Side-chain changes in a nanobody against a DprA winged helix domain-containing protein

The target is a DprA winged helix domain-containing protein from Actinomycetota: MTRAEDVVELVGSIGELAPDEQRAVSPLDALTETDKRVYDALPRRGGRTADEIAVTSGLPARQVLGPLANLELSGLVVCRDGRWKLVPQ

The starting nanobody, numbered sequentially along its chain, is: EVQLVESGGGLVQPGGSLRLSCAASGRTFSIKAMAWYRQAPGKGRELVAGILYFGSTNYADSVKGRFTISRDNAKNTLYLQMNSLRPEDTAVYYCAASSDPYGVDELDEPEAFDYWGQGTLVTVSS

Here is the predicted structure of the unmutated complex.
């Protein structure tokens, strides 16, 4: 698929490649796989350090910081004094 | 409003298997966490297994390695595959759902769940 006409709409298969219209408004749809694992490891209350999140998510501690930053930029998490938690939607 | 309907319960011999299903309907786009709870005669309601939106799970120690929770977000359906069933697994099994974000450790808090099914009876007896 290298020519312009060869790139004609490979997206458009129903449900498989087409973006979901509700995703256009949801930050959850833009998450990477690592972001998702970190998101699922975050508490609603009390907050957790990156080291604690690493244990819960099964990722090395240095691999959770990037996802935490992405989640914060997306408005999904907050951090205070090194402790991270989910933002209620 | 979300409605949850469990199915798949029944009578099974020890060592047998059952697969429970929970169909969610209504405003299901808001569901972030789902779980199976159970209540045995004379006991309180306890977590069996919970699953978050992206697939992270929490299992009760008593079912770990024997039960598998899964969810199909597109179909808004929760499953529980129960293998190697024991008489101690006899209980009414309830499907639960929550629209709030949750960490996996919070799935064992029943007050965090907004919606509950009516339950399906699983009896494990010779």
């Amino acid at each position: 698929m290298t020519r312009a006409e060869d790139v004609v709409e490979l997206v458009g298969s129903i449900g498989e490649l087409a973006p979901d219209e509700q995703r256009a408004v949801s930050p959850l749809d833009a998450l990477t796989e690592t972001d998702k694992r970190v998101y699922d490891a975050l508490p609603r209350r009390g907050g957790r350090t990156a080291d604690e999140i690493a244990v819960t998510s099964g990722l090395p501690a240095r691999q959770v910081l990037g996802p935490l930053a992405n989640l914060e930029l997306s408005g999904l998490v907050v951090c205070r004094d090194g402790r991270w938690k989910l933002v209620p939607q | 409003e979300v409605q949850l309907v469990e199915s798949g319960g029944g009578l099974v011999q020890p060592g047998g298997s059952l697969r429970l299903s929970c169909a969610a309907s209504g405003r299901t786009f808001s569901i972030k966490a789902m779980a199976w709870y159970r209540q045995a005669p004379g006991k309180g309601r306890e977590l069996v297994a919970g699953i978050l939106y992206f697939g992270s799970t929490n299992y009760a120690d008593s079912v770990k390695g024997r039960f598998t929770i899964s969810r199909d977000n597109a179909k808004n359906t929760l499953y529980l595959q129960m293998n190697s069933l024991r008489p101690e697994d006899t209980a009414v099994y309830y499907c639960a759902a929550s629209s709030d974000p949750y960490g996996v450790d919070e799935l064992d808090e029943p007050e965090a769940f907004d919606y509950w099914g009516q339950g399906t009876l699983v009896t494990v007896s010779s």

All structures and binding outcomes here are computed predictions, and none has been measured.

Does A112L, in the binder's CDR3, compromise binding?

Prediction: It doesn't; modelled binding strengthens. Ala112 only grazes target Arg45, whereas the longer leucine packs against it. The pose shifts, bringing binder Tyr53 onto target Leu28 but costing the backbone hydrogen bonds from binder Phe54 and Gly55 to target Asp40. The added packing plausibly outweighs that loss. This mutant becomes the incumbent, the design on which further changes are made.

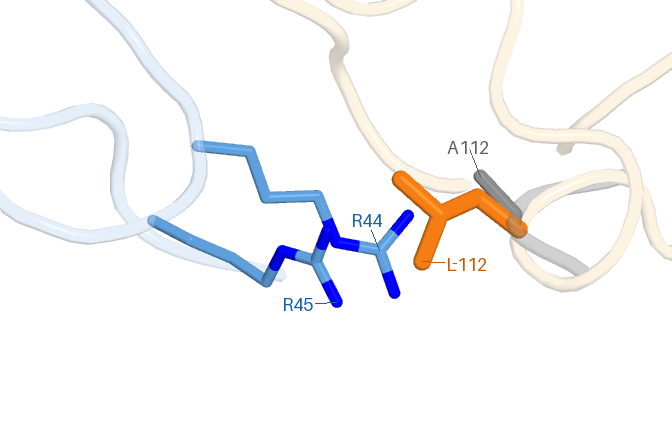
A112L beside target Arg44 and Arg45, with the old side chain gray, the new one orange and target residues blue. Dashes in these pictures mark polar contacts in a single prediction; the text goes by what most predictions agree on, which may be fewer bonds.

Is Y102D affinity-enhancing, affinity-reducing or affinity-neutral?

Prediction: Affinity-reducing. In CDR3, Tyr102 lightly touches target Leu42, Arg44 and Leu86. The aspartate mutant cannot be placed reliably, so its contacts offer no explanation, but a nearby arginine is apparently not enough to make an acid useful.

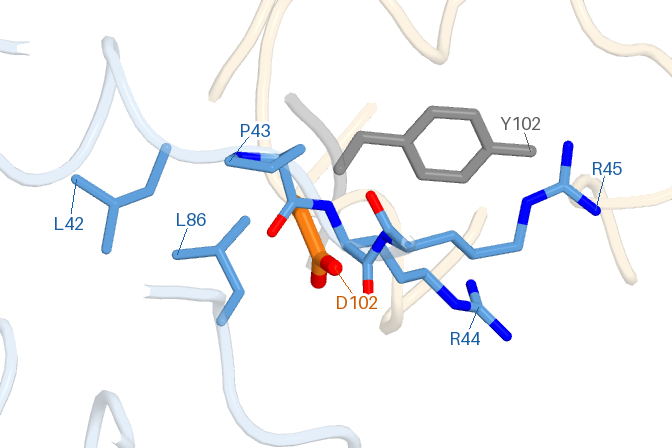
Y102D laid onto the earlier pose, with target Leu42, Pro43, Arg44, Arg45 and Leu86.

Is the mutant with D100Y and Y102S worse at binding than the incumbent?

Prediction: No, they are expected to be comparable. Asp100 in CDR3 forms a salt bridge with target Arg44 and a hydrogen bond to the backbone of target Gln89. Tyr100 keeps only the packing on Arg44, while Ser102 makes the same faint contacts as the tyrosine it replaces. New contacts in the shifted pose, from binder Val104, Asp105 and Leu112 to target Asp40, Arg48 and Arg44 respectively, may compensate. Neither change is kept.

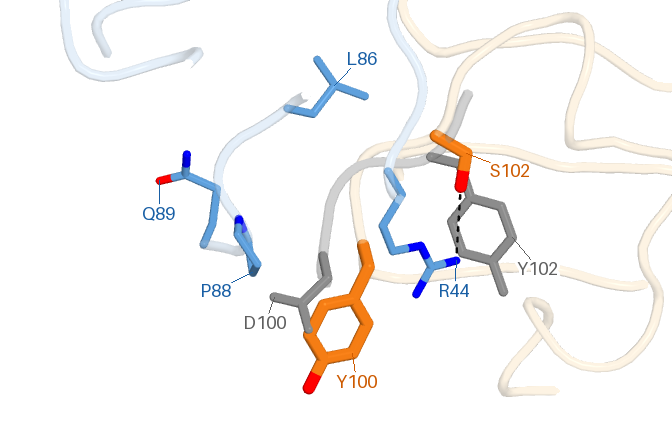
D100Y and Y102S with target Arg44, Leu86, Pro88 and Gln89.

Does L52N compromise binding?

Prediction: Yes, computed binding is compromised. Leu52 in CDR2 rests against target Asp40. Asparagine is similar in size but polar, and may replace that packing poorly, though the mutant's pose is too uncertain to tell.

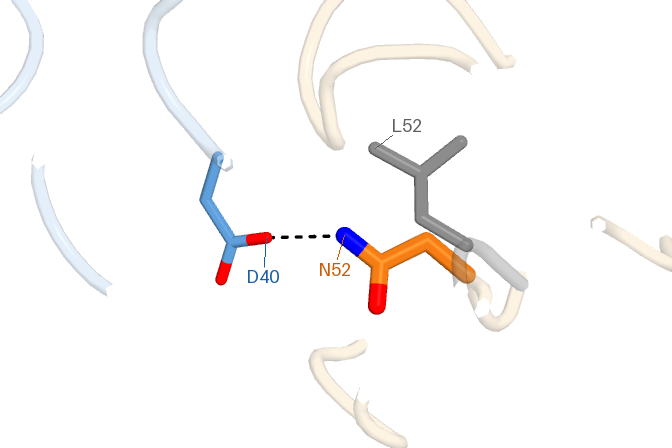
L52N beside target Asp40.

Do K32Q and E111D together enhance affinity, reduce it or leave it alone?

Prediction: The pair is affinity-neutral. In CDR1, Lys32 packs against target Leu28, while Gln32 instead hydrogen-bonds to target Tyr39 in a shifted pose. In CDR3, shortening Glu111 to aspartate removes a marginal contact with target Arg45. The trade appears even, and the incumbent stays.

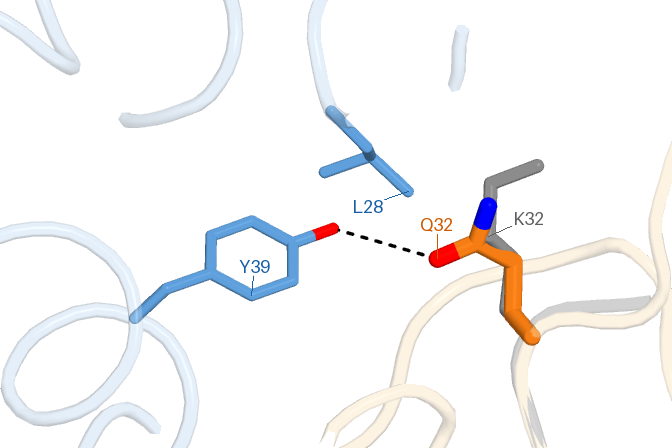
K32Q with target Leu28 and Tyr39.

Does the F54Y mutant bind less well than the incumbent?

Prediction: Yes, it is modelled as worse. Phe54 in CDR2 nestles among target Leu28, Leu31, Lys36, Tyr39 and Asp40. Tyrosine keeps these neighbours and adds a hydrogen bond to the Leu28 backbone, but the pose moves. Accommodating a hydroxyl in this largely nonpolar pocket may cost more than the bond returns.

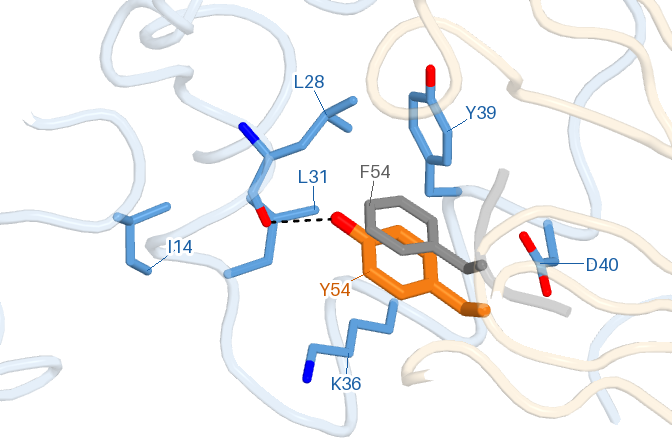
F54Y among target Ile14, Leu28, Leu31, Lys36, Tyr39 and Asp40.

Does D100Y on its own compromise binding?

Prediction: Yes, expected binding weakens. Binder Tyr100 still lies against target Arg44, but lacks the aspartate's salt bridge and its hydrogen bond to target Gln89. The pose shifts, and binder Lys32 leaves target Leu28. This suggests that the acid is useful and that Y102S offsets its loss in the earlier double mutant.

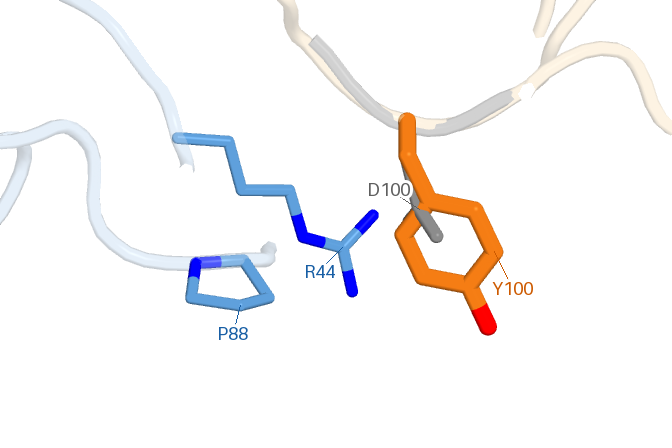
D100Y with target Arg44 and Pro88.

Which describes the effect of Y53W on affinity: enhancing, reducing or neutral?

Prediction: Reducing. Tyr53 in CDR2 leans on target Leu28. The larger tryptophan may be hard to fit there, but there is no dependable pose to confirm it.

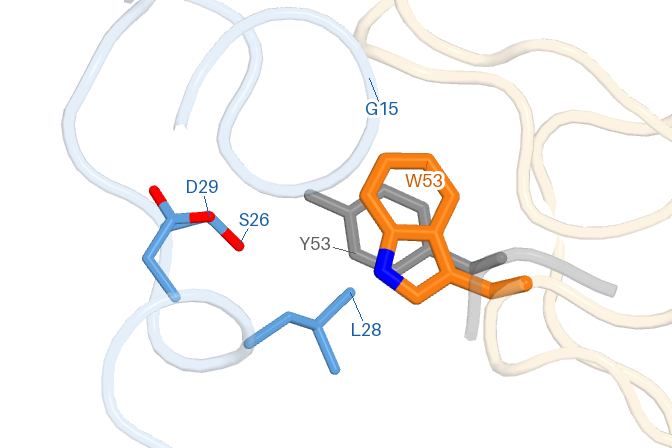
Y53W with target Gly15, Ser26, Leu28 and Asp29.

Is the F54M mutant a poorer binder than the incumbent?

Prediction: Yes, poorer, and its placement is uncertain. Methionine is hydrophobic but flexible, and probably cannot fill the space between target Leu28, Leu31, Lys36, Tyr39 and Asp40 as the flat ring of binder Phe54 does.

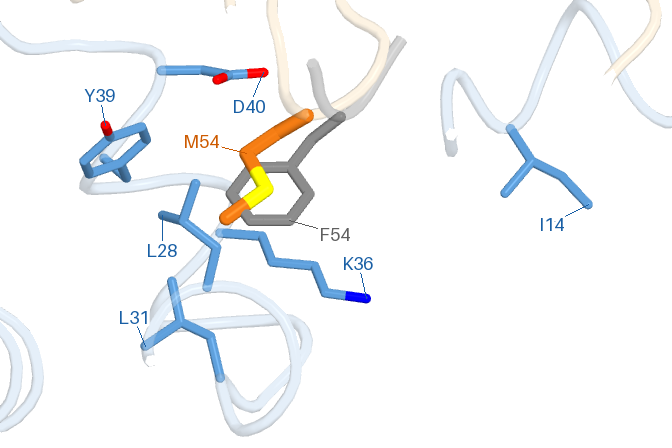
F54M laid onto the earlier pose, with target Leu28, Leu31, Lys36, Tyr39 and Asp40.

Is binding compromised by T28K?

Prediction: Yes, modelled binding suffers. Neither the binder's Thr28, in CDR1, nor the lysine replacing it holds a lasting contact with the target. The pose shifts, but the contacts do not explain the result.

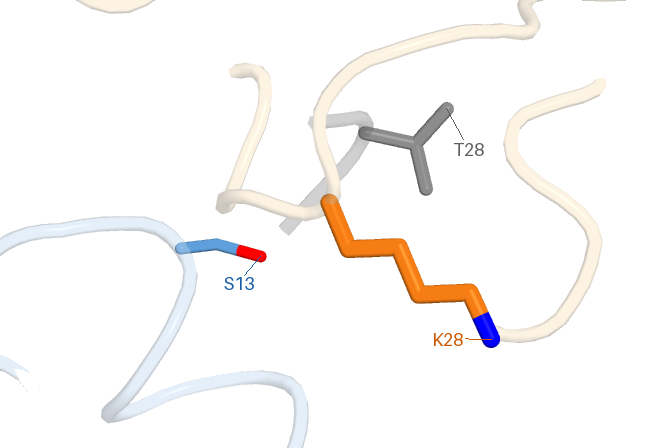
T28K with target Ser13.

Is the combination of L52E and F54L affinity-enhancing, affinity-reducing or affinity-neutral?

Prediction: Strongly affinity-reducing, with no trustworthy pose. L52E puts a negative charge where the binder's leucine meets target Asp40, and F54L removes the aromatic ring from the adjoining pocket. Repulsion and lost packing are both plausible, but their shares cannot be separated.

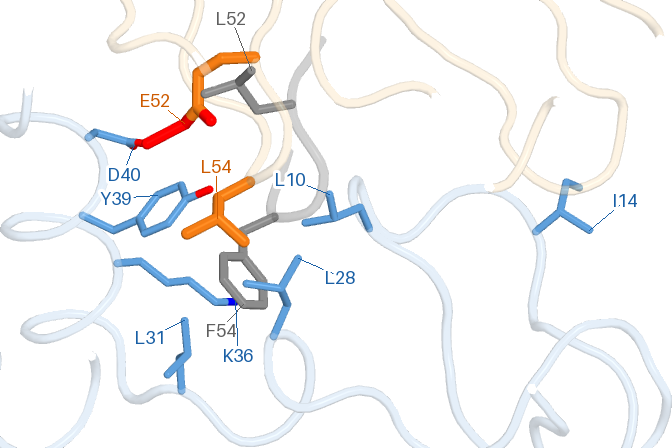
L52E and F54L with target Leu28, Leu31, Lys36, Tyr39 and Asp40.

Is the mutant with F54E and D100E worse at binding than the incumbent?

Prediction: Yes, far worse, and its pose is unresolved. F54E offers a charge to the pocket lined by target Leu28, Leu31 and Tyr39, where burial should be costly. D100E keeps its charge but lengthens the side chain that pairs with target Arg44. Either could contribute.

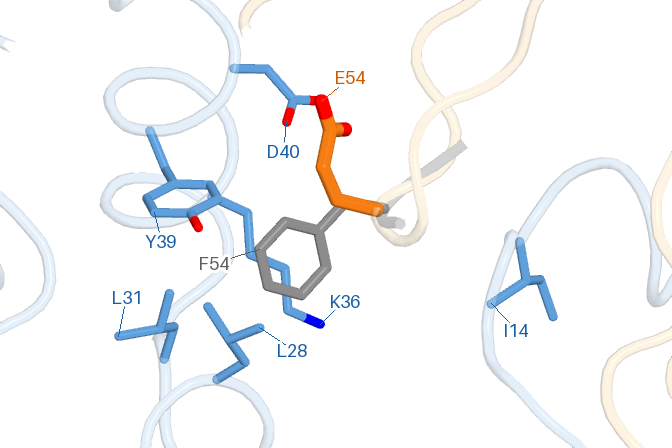
F54E laid onto the earlier pose, with target Leu28, Leu31, Lys36, Tyr39 and Asp40.

Does L52F compromise binding?

Prediction: Yes, computed binding declines. Binder Phe52 packs against target Asp40 as leucine does, and the backbone of binder Phe54 regains its hydrogen bond there. However, the shifted pose loses packing between binder Lys32 and target Leu28, and between binder Glu106 and target Arg44. Extra bulk at position 52 may unsettle the wider interface.

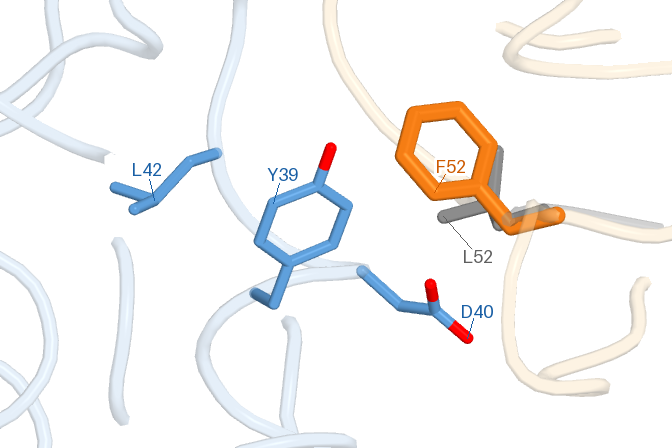
L52F with target Tyr39, Asp40 and Leu42.

Do F29Q and L52N together raise affinity, lower it or leave it unchanged?

Prediction: They lower it. Phe29 in CDR1 has no stable target contact, binder Leu52 lies against target Asp40, and the mutant has no reliable pose. Since L52N is unfavorable alone, this says little about F29Q.

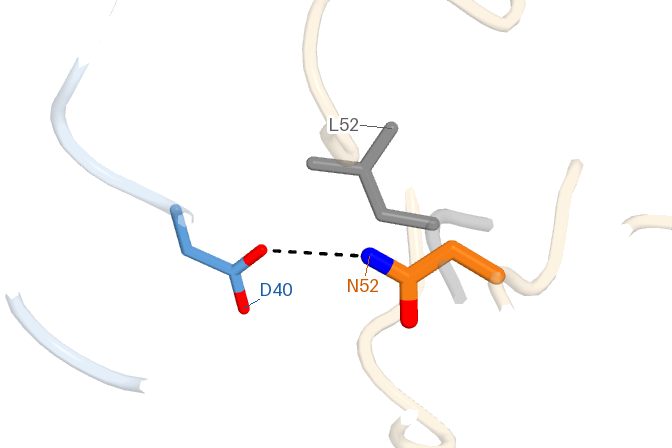
The L52N change with target Asp40.

Is the E106D mutant worse at binding than the incumbent?

Prediction: Yes, worse. Glu106 in CDR3 packs along target Pro43 and Arg44 and hydrogen-bonds to the backbones of target Arg44 and Arg45. Aspartate retains only the bond to Arg44, although the shifted pose adds a backbone bond between binder Val104 and target Asp40. With the charge unchanged, shorter reach is the likely cause.

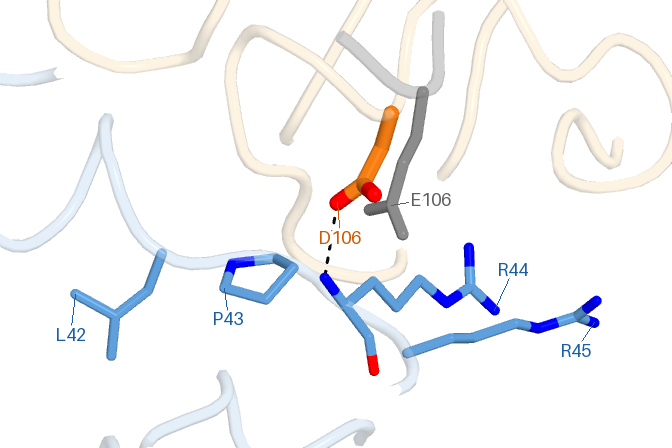
E106D with target Leu42, Pro43, Arg44 and Arg45.

Does V104P compromise binding?

Prediction: It doesn't; modelled binding strengthens greatly. Val104 in CDR3 only brushes target Asp40, whereas proline packs against target Ala41. The pose shifts, and the backbones of binder Phe54 and Gly55 recover their hydrogen bonds to Asp40. Proline restricts backbone motion and may hold CDR3 in a shape that also lets CDR2 seat well. This mutant, carrying A112L and V104P, becomes the incumbent.

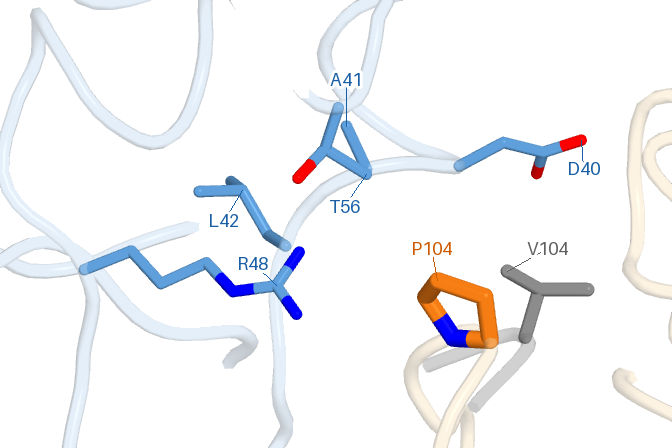
V104P with target Asp40, Ala41, Leu42, Arg48 and Thr56.

Is the pairing of L52A and Y53K affinity-enhancing, affinity-reducing or affinity-neutral?

Prediction: Affinity-enhancing. Binder Ala52 still packs against target Asp40, while Lys53 trades the tyrosine's packing on target Leu28 for glancing contacts with Leu28, Tyr39 and Asp40. A small nonpolar residue may fit more easily, and a positive charge may complement Asp40, but neither change is tested alone. Both join the incumbent.

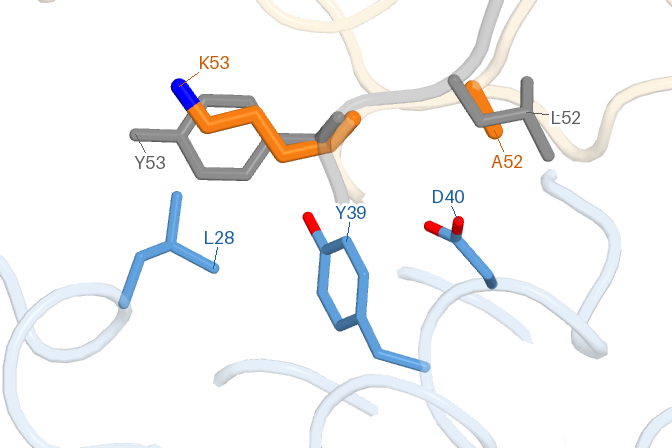
L52A and Y53K with target Leu28, Tyr39 and Asp40.

Does the K53H mutant bind less well than the incumbent?

Prediction: No, the two are comparable. Binder His53 packs against target Leu28, which lysine only skims, and binder Asp100 gains a hydrogen bond to the backbone of target Gln89. These contacts bring no clear computed advantage, so Lys53 stays.

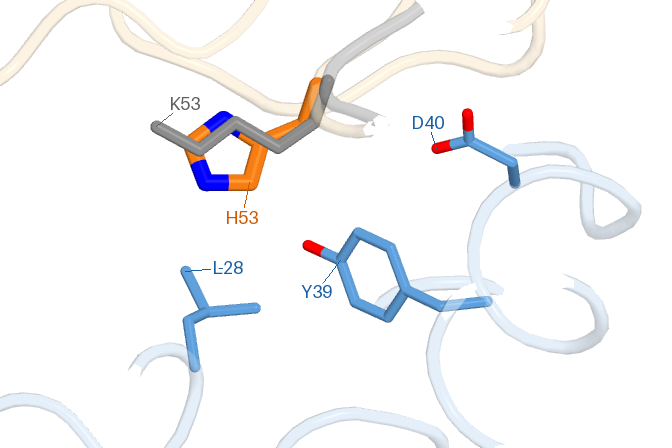
K53H with target Leu28, Tyr39 and Asp40.

Does Y102D compromise binding when made on the present incumbent?

Prediction: Yes, severely. Binder Tyr102 now packs against target Arg44. Aspartate instead contacts target Pro43 and forms hydrogen bonds with target Arg44 and Arg48. As the pose shifts, binder Glu106 loses its packing on Pro43 and its bond to the Arg44 backbone, and binder Lys32 leaves target Leu28. The new contacts seem to displace more valuable ones, and the change is dropped.

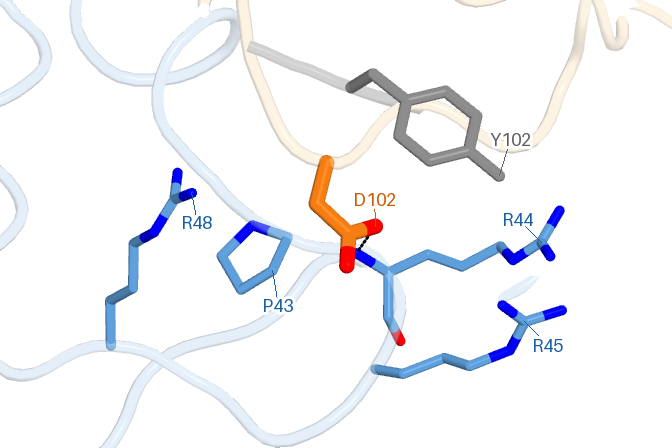
Y102D with target Pro43, Arg44, Arg45 and Arg48.

The best design overall carries L52A, Y53K, V104P and A112L, and is predicted to bind far better than the starting nanobody: EVQLVESGGGLVQPGGSLRLSCAASGRTFSIKAMAWYRQAPGKGRELVAGIAKFGSTNYADSVKGRFTISRDNAKNTLYLQMNSLRPEDTAVYYCAASSDPYGPDELDEPELFDYWGQGTLVTVSS

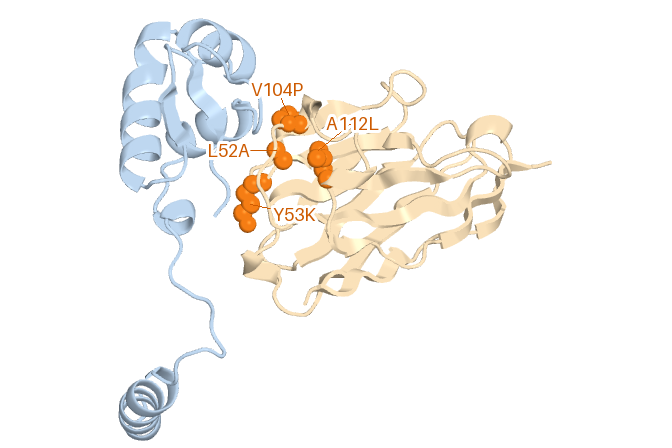
The final complex, with the target pale blue, the binder pale orange and side chains that differ from the start as orange spheres.

The predictions favor a binder that holds two patches of this target. At the helical patch, CDR2 places Phe54 among target Leu28, Leu31, Lys36, Tyr39 and Asp40, while the backbone of binder residues 54 to 56 and the Ser56 side chain hydrogen-bond to Asp40. Binder Lys32 adds packing on Leu28. Alanine at binder position 52 does well alongside lysine or histidine at 53.

At the arginine-rich loop, the predictions favor well-placed CDR3 acids: Asp100 near target Arg44, Asp105 paired with target Arg48, and Glu106 and Glu109 paired with target Arg45, with Glu106 long enough to reach the loop's backbone. Around them, they favor proline at 104 and leucine at 112, with binder Pro101 resting on target Leu86 and Pro88 and binder Tyr102 on target Arg44. They argue against replacing the binder's Phe54, putting a polar or bulkier residue at 52, using tryptophan at 53 or lysine at 28, shortening Glu106, or adding an aspartate at 102.